# A nanobody against a Roadblock/LAMTOR2 domain protein

The surface covered by this nanobody lay mostly on helices of a Roadblock/LAMTOR2 domain-containing protein from Chlorobiales. It combined small hydrophobic side chains with lysine, arginine and glutamate, and was bordered by loops.

Target: MATSNPVLSEKLKEFFTNLRKEVPDIMGLALVSSDGRIIEHDWRAQDMEPDKVGAIASTLLGFGKKTIEILSTGKFLQVLLQSTDATIGVYSAGPRLVLIVSMKQSGNVGILNLQSRKKAAEISVLFQNEEV

Starting nanobody: QVQLVETGGGLVQAGGSLRLSCVASGGSAEIESVGWFRQAPGKERDFVAGIDFELGVTYYQDSVKGRFTISRDNAKNTVYLQMNSLKPEDTAVYYCKALYYPNRYSVDTTLVWGRGTLVTVSS

Folding the sequences together gives this model.
Amino acid sequence: MATSNPVLSEKLKEFFTNLRKEVPDIMGLALVSSDGRIIEHDWRAQDMEPDKVGAIASTLLGFGKKTIEILSTGKFLQVLLQSTDATIGVYSAGPRLVLIVSMKQSGNVGILNLQSRKKAAEISVLFQNEEV
Amino acid sequence: QVQLVETGGGLVQAGGSLRLSCVASGGSAEIESVGWFRQAPGKERDFVAGIDFELGVTYYQDSVKGRFTISRDNAKNTVYLQMNSLKPEDTAVYYCKALYYPNRYSVDTTLVWGRGTLVTVSS
Repeated sequence: MATSNPVLSEKLKEFFTNLRKEVPDIMGLALVSSDGRIIEHDWRAQDMEPDKVGAIASTLLGFGKKTIEILSTGKFLQVLLQSTDATIGVYSAGPRLVLIVSMKQSGNVGILNLQSRKKAAEISVLFQNEEV
Repeated sequence: QVQLVETGGGLVQAGGSLRLSCVASGGSAEIESVGWFRQAPGKERDFVAGIDFELGVTYYQDSVKGRFTISRDNAKNTVYLQMNSLKPEDTAVYYCKALYYPNRYSVDTTLVWGRGTLVTVSS
């Protein structure tokens, strides 16, 4: 059980499965608390330890939000990072949760952002008061 | 800041319908999402349905899918929960909860709960 509620853990796995169906180029997924702790993941290509992914996801979200706040350019949507092999999206899934998604570089960034924000919103609504 | 008031609760027979309203007030605060929750006697508070204001994403607990519909009035700060085919198991106090931005410069949300409205479904 990745959380203190086994029904919620099964629901999170379902969310990941559904997101992969909508965005087939995804290489890895993780839901992370704002303190960097992994709640659930299915990161299949194991190039980094899960704790490092968690810490990086929460840090990236914090910097992204701060940047948008300082520049006063509207609401925060996501952080996107690109390398030769991947596009990494980082999304807010409520006040204390972060969704990080890795997708093949050839994947559609617009679809990634749309579907990941939708899934993050579903997770946010489900976990509004849940202790994770 | 933001205050939520639920209305529409009451007594209804099994198979009947009720429509709950969650009215938000509180100046220029921008609501990100609203969720409906319920608490039956002796039970923990359970999520029922939720809606995200920007994308219109809705999500439902499995036990209410197909029977309950969450929606919002675009012209008002009001969220509805249409409850059809009600069962005695749906008896609970229903609460709405909102996540909202306290001001235009906020990148984080604050939460608020309503006071609750009682729904009783008799057999």

All structures and binding effects described here were computed, not measured. Residues are numbered sequentially along each chain, without antibody conventions. Each mutant was made from, and compared with, the best design so far, called the parent.

## Gly35Ser and Leu55Glu

In the binder, Gly35 of CDR1 made no steady contact, while Leu55 of CDR2 lay against the target's Arg117 and Lys118. With both substituted, predicted binding rose sharply, and this mutant became the parent. Ser35 hydrogen-bonded to the backbone of the target's Val125, and Glu55 formed a salt bridge with Arg117 while touching Ala121. Both probably supplied polar partners that had been missing, though their shares cannot be separated.

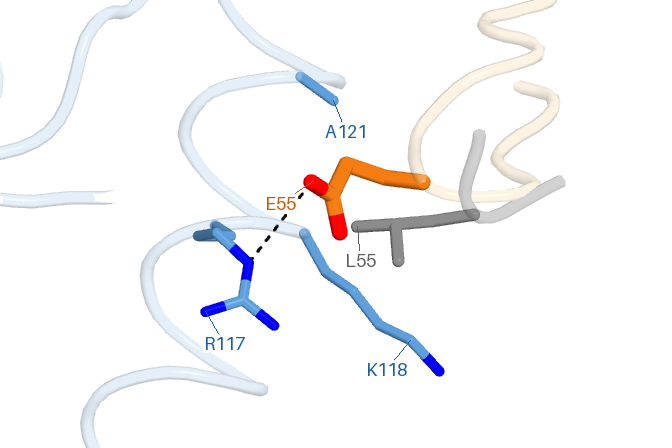
Leu55Glu is shown near Arg117, Lys118 and Ala121, with the old side chain gray, the new one orange and target residues blue. Throughout, dashed lines are the polar contacts of just the one model drawn; some don't hold up in repeat predictions, and the text doesn't count them.

## Asp52Glu and Asp108Ala

Asp52 of CDR2 rested on the target's Ala121, and Asp108 of CDR3 formed a salt bridge with its Lys65. The pair of substitutions was a large loss for predicted binding. No reliable complex emerged. Alanine cannot keep that salt bridge, and the longer glutamate may have crowded the helix.

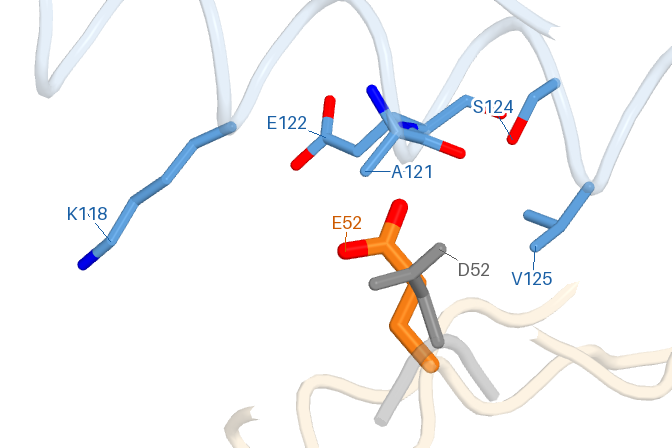
Asp52Glu is overlaid on the parent's pose near the target's Lys118, Ala121, Glu122, Ser124 and Val125.

## Ser35Asn and Val107Ile

Ser35 bonded to the target's Val125 backbone, and Val107 of CDR3 leaned on its Lys65 and Glu69. This variant was dropped, as it was predicted to bind far worse. Its placement was uncertain. Both substitutions added bulk, which either site may have lacked room for.

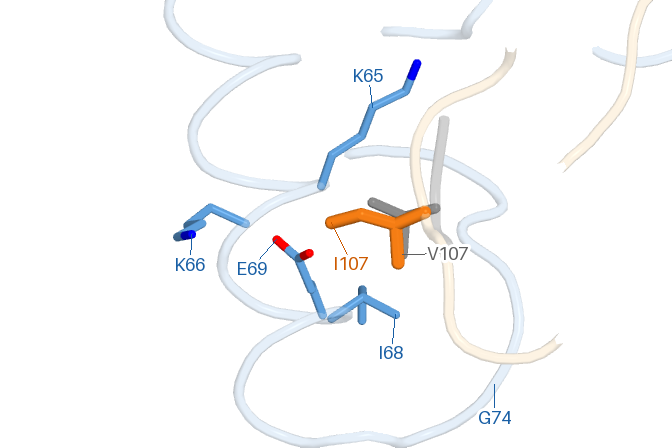
Val107Ile is overlaid on the parent's pose near the target's Lys65, Ile68 and Glu69.

## Lys97His and Val107His

In CDR3, Lys97 hydrogen-bonded to the backbone of the target's Ser124 and Phe127, while Val107 touched its Lys65 and Glu69. With histidine at both positions, the binder was expected to bind much less avidly. It found no convincing pose. Histidine lacks lysine's reach and valine's compact shape, and either difference could have mattered.

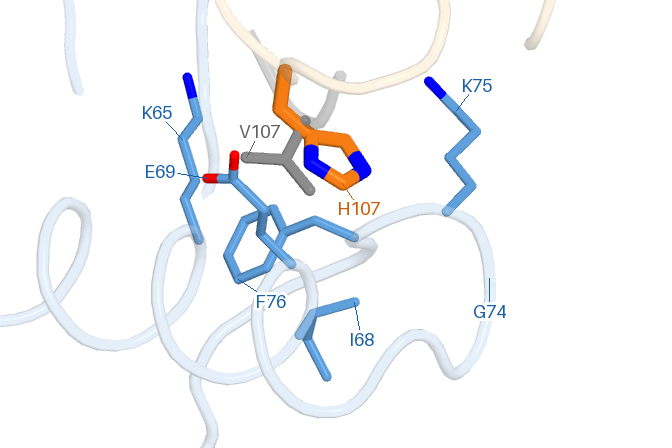
Val107His is shown near the target's Lys65, Ile68, Glu69 and Lys75.

## Ser33Leu and Thr109Tyr

Ser33 of CDR1 only grazed the target's Val125, as Thr109 of CDR3 did its Pro95. When both were enlarged, computed binding fell steeply. The mutant could not be placed with confidence, suggesting that a light contact need not mean spare room.

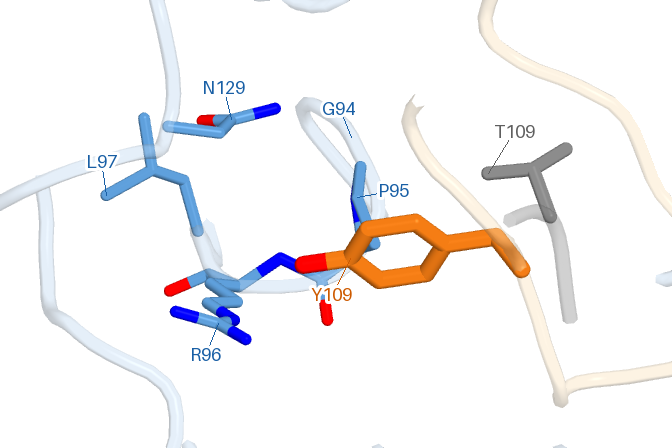
Thr109Tyr is overlaid on the parent's pose near the target's Gly94, Pro95 and Asn129.

## Glu55Asp

Glu55 lay against the target's Arg117 and Ala121, forming a salt bridge with the arginine. Shortening it by one methylene was a large predicted loss for binding. No dependable pose remained, although the charge was unchanged. Aspartate probably lacked the length to pack against the helix and pair with Arg117.

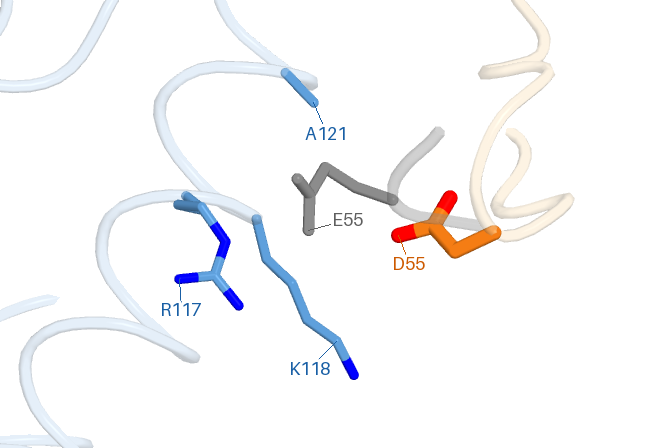
Glu55Asp is overlaid on the parent's pose near the target's Arg117, Lys118 and Ala121.

## Glu54Arg and Leu111Ser

Glu54 of CDR2 formed a salt bridge with the target's Lys75, and Leu111 of CDR3 touched its Asn129. This variant was predicted to bind better and was kept as the new parent. Arg54 hydrogen-bonded to the backbone of the target's Phe76, while Ser111 made no steady contact. In the binder's framework, Phe37 now met Asn129 and Asp62 paired with the target's Lys11, although Lys97 lost its backbone bonds. The benefit may have come from this wider resettling, and neither substitution can be credited alone.

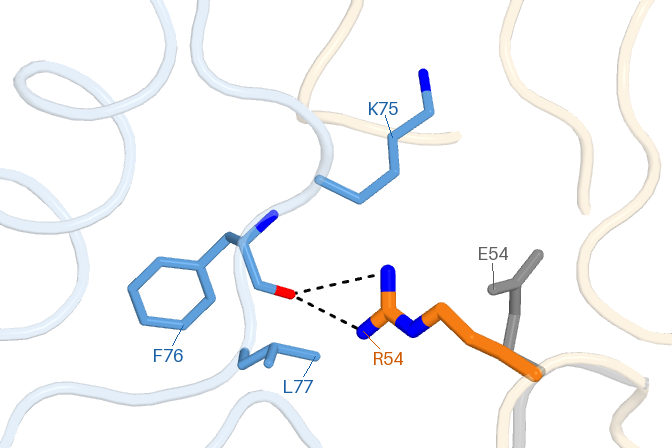
Glu54Arg is shown near the target's Lys75, Phe76 and Leu77.

## Ser35Gly and Thr109Ile

Ser35 now hydrogen-bonded to both the target's Gln128 and its Val125 backbone, while Thr109 brushed its Pro95. With these substitutions, the binder was expected to hold the target far less avidly. Ile109 packed against Pro95, but Gly35 scarcely reached Gln128, and the binder's Asp108 lost its salt bridge. The added packing apparently could not repay the missing polar contacts.

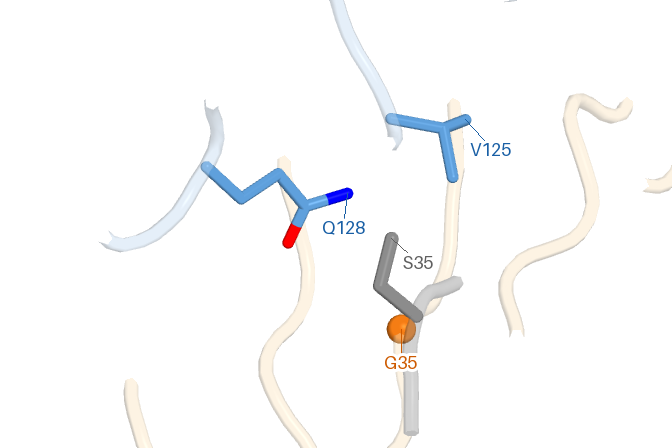
Ser35Gly is shown near the target's Val125 and Gln128.

## Tyr59Val

Tyr59 of CDR2 hydrogen-bonded to the target's Lys11 and touched its Phe15, Glu122 and Leu126. When valine replaced it, predicted binding went up, and the mutant became the parent. Val59 sat against Glu122, Val125 and Leu126, and the binder's Glu55 gained contact with Lys118. A compact hydrophobic side chain probably fitted this helix better. The gain came despite the loss of the Lys11 bond and of bonds from Ser35 and Arg54 to the target backbone, and despite the binder's Lys65 approaching the like-charged Lys11.

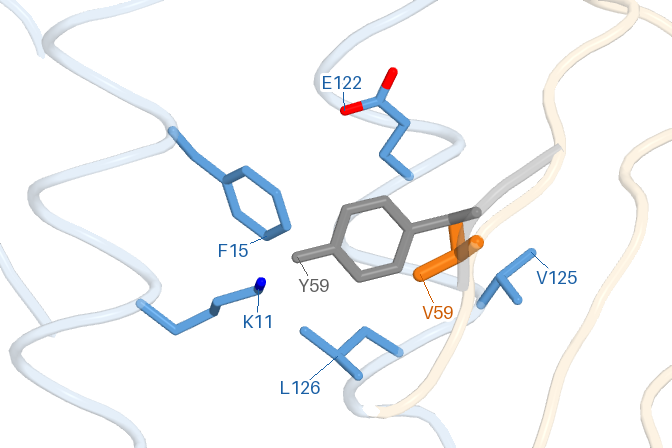
Tyr59Val is shown near the target's Lys11, Phe15, Glu122, Val125 and Leu126.

## Ser35Gly and Glu55Asp

Ser35 still bonded to the target's Gln128, and Glu55 spanned its Arg117, Lys118 and Ala121. Trimming both was a heavy loss for computed binding. No credible complex was found, consistent with the earlier effect of Glu55Asp alone, so glycine's share remained unclear.

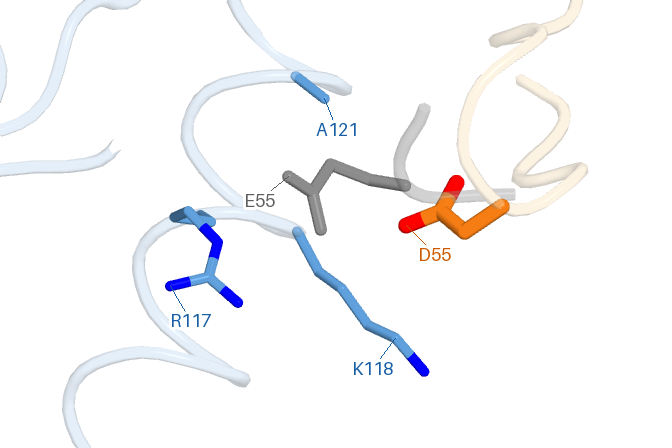
Glu55Asp is overlaid on this parent's pose near the target's Arg117, Lys118 and Ala121.

## Thr109Phe

Thr109 lay at the fringe of the interface, just touching the target's Pro95. The phenylalanine variant was predicted to bind worse and was set aside. Its ring packed against Gly94 and Pro95, and the binder's Glu30 gained a salt bridge with the target's Lys75. These added contacts do not explain the decline.

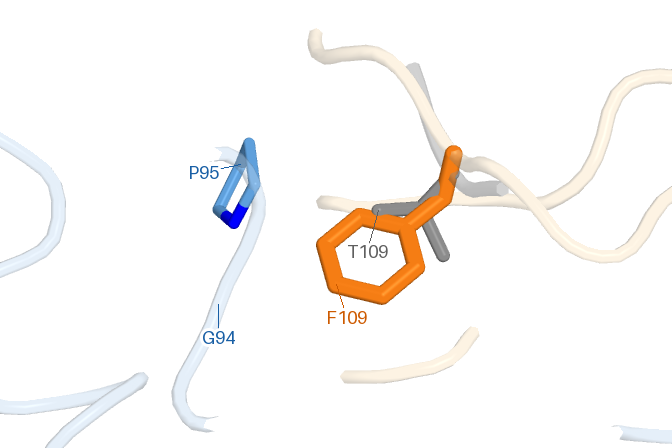
Thr109Phe is shown near the target's Gly94 and Pro95.

## Ser33Gly and Tyr105Ser

Ser33 skimmed the target's Val125, and Tyr105 of CDR3 lightly touched its Glu69, Ser72 and Lys75. With both made smaller, the binder was expected to bind about as before, and the parent was retained. Gly33 made no steady contact, while Ser105 still brushed Glu69 and Lys75. Neither original side chain seemed to contribute much.

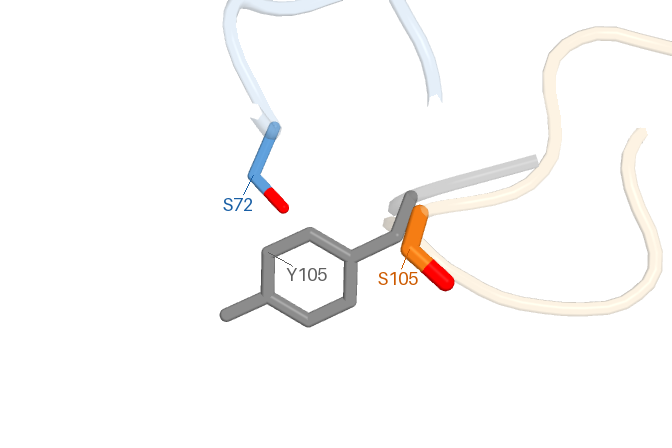
Tyr105Ser is shown near the target's Ser72.

## Gly50Ser and Asn103Arg

Gly50 of CDR2 made faint contact with the target's Val125, as Asn103 of CDR3 did with its Lys75. When both were substituted, modelled binding dropped sharply. Ser50 pressed on Val125, and Arg103 only grazed Glu69 and Lys75. The binder's Phe47 and Val59 lost contact with Leu126, and its Glu55 with Ala121. Serine may have wedged the helix away, although arginine's part cannot be excluded.

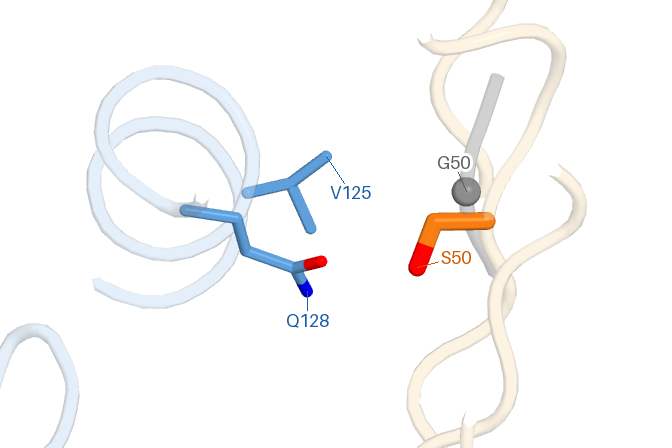
Gly50Ser is shown near the target's Val125 and Gln128.

## Ser35Gly and Val59Tyr

Ser35 bonded to the target's Gln128, and Val59 lay against its Glu122, Val125 and Leu126. Restoring the starting residues at both positions was a predicted loss for binding. Tyr59 regained its bond to Lys11 but left Val125, and Gly35 made only glancing contact with Gln128. This agreed with the earlier preference for valine, leaving glycine's own cost uncertain.

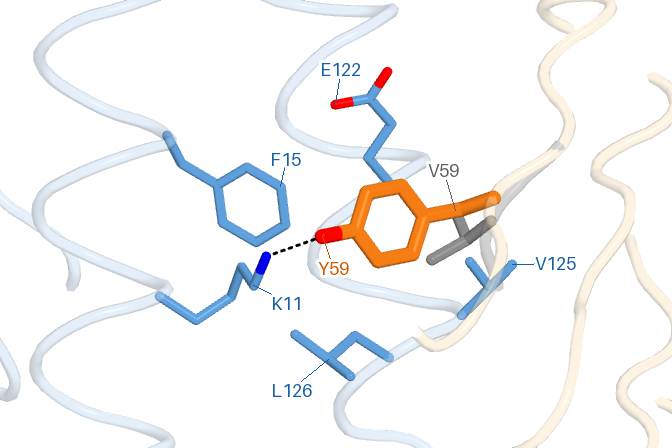
Val59Tyr is shown near the target's Lys11, Phe15, Glu122, Val125 and Leu126.

## Glu55Trp

Glu55 paired with the target's Arg117 and packed against its Lys118 and Ala121. The tryptophan variant was discarded, with far weaker predicted binding. Trp55 still touched Arg117 and Lys118 but made no salt bridge, and the binder's Val57 lost contact with Lys118 and Ala121. New polar contacts elsewhere did not compensate. Together with the aspartate result, this suggested that the site favored both glutamate's charge and its shape.

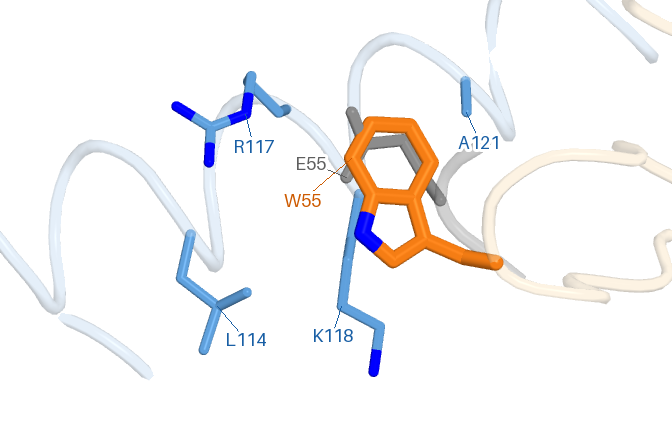
Glu55Trp is shown near the target's Leu114, Arg117, Lys118 and Ala121.

## What the target asked of a binder

The best design carried Gly35Ser, Glu54Arg, Leu55Glu, Tyr59Val and Leu111Ser. It was predicted to bind far better than the starting nanobody, through a confidently modelled interface.

Final nanobody: QVQLVETGGGLVQAGGSLRLSCVASGGSAEIESVSWFRQAPGKERDFVAGIDFREGVTVYQDSVKGRFTISRDNAKNTVYLQMNSLKPEDTAVYYCKALYYPNRYSVDTTSVWGRGTLVTVSS

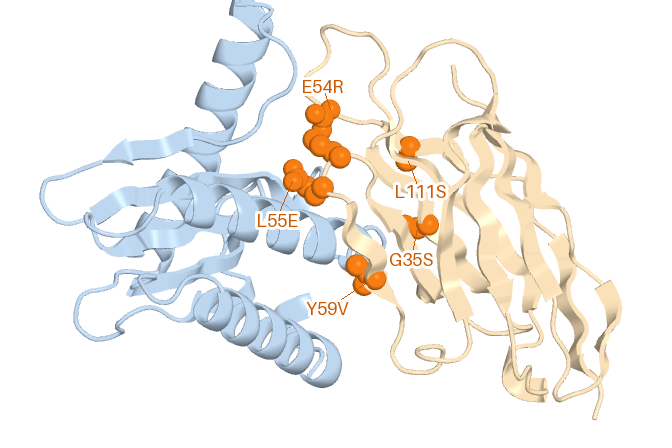
The whole final complex is shown with the target pale blue, the binder pale orange and the side chains that differ from the start as orange spheres.

The predictions favored close complementarity to the target's helix from Arg117 to Leu126. On the binder, this meant glutamate at 55 to pair with Arg117, and valine at 59, flanked by Phe47 and Val57, to cover Ala121, Glu122, Val125 and Leu126. The binder's Ser35 and Lys97 supplied hydrogen bonds to the target's Gln128, while Phe37 and Trp113 packed against its Asn129. Further off, the binder's Val107 and Asp108 gave the target's Lys65 a compact hydrophobic neighbor and an opposite charge, the CDR3 backbone bonded to Lys75, and Asp62 paired with Lys11.

The predictions argued against aspartate or tryptophan at binder position 55, tyrosine at 59 and phenylalanine at 109. Less certainly, because the substitutions came in pairs, they discouraged added bulk at 33, 35, 50, 52 and 107, and the removal of Ser35, Lys97 or Asp108. They favored side chains of the right length and charge over those that simply touched more of the target.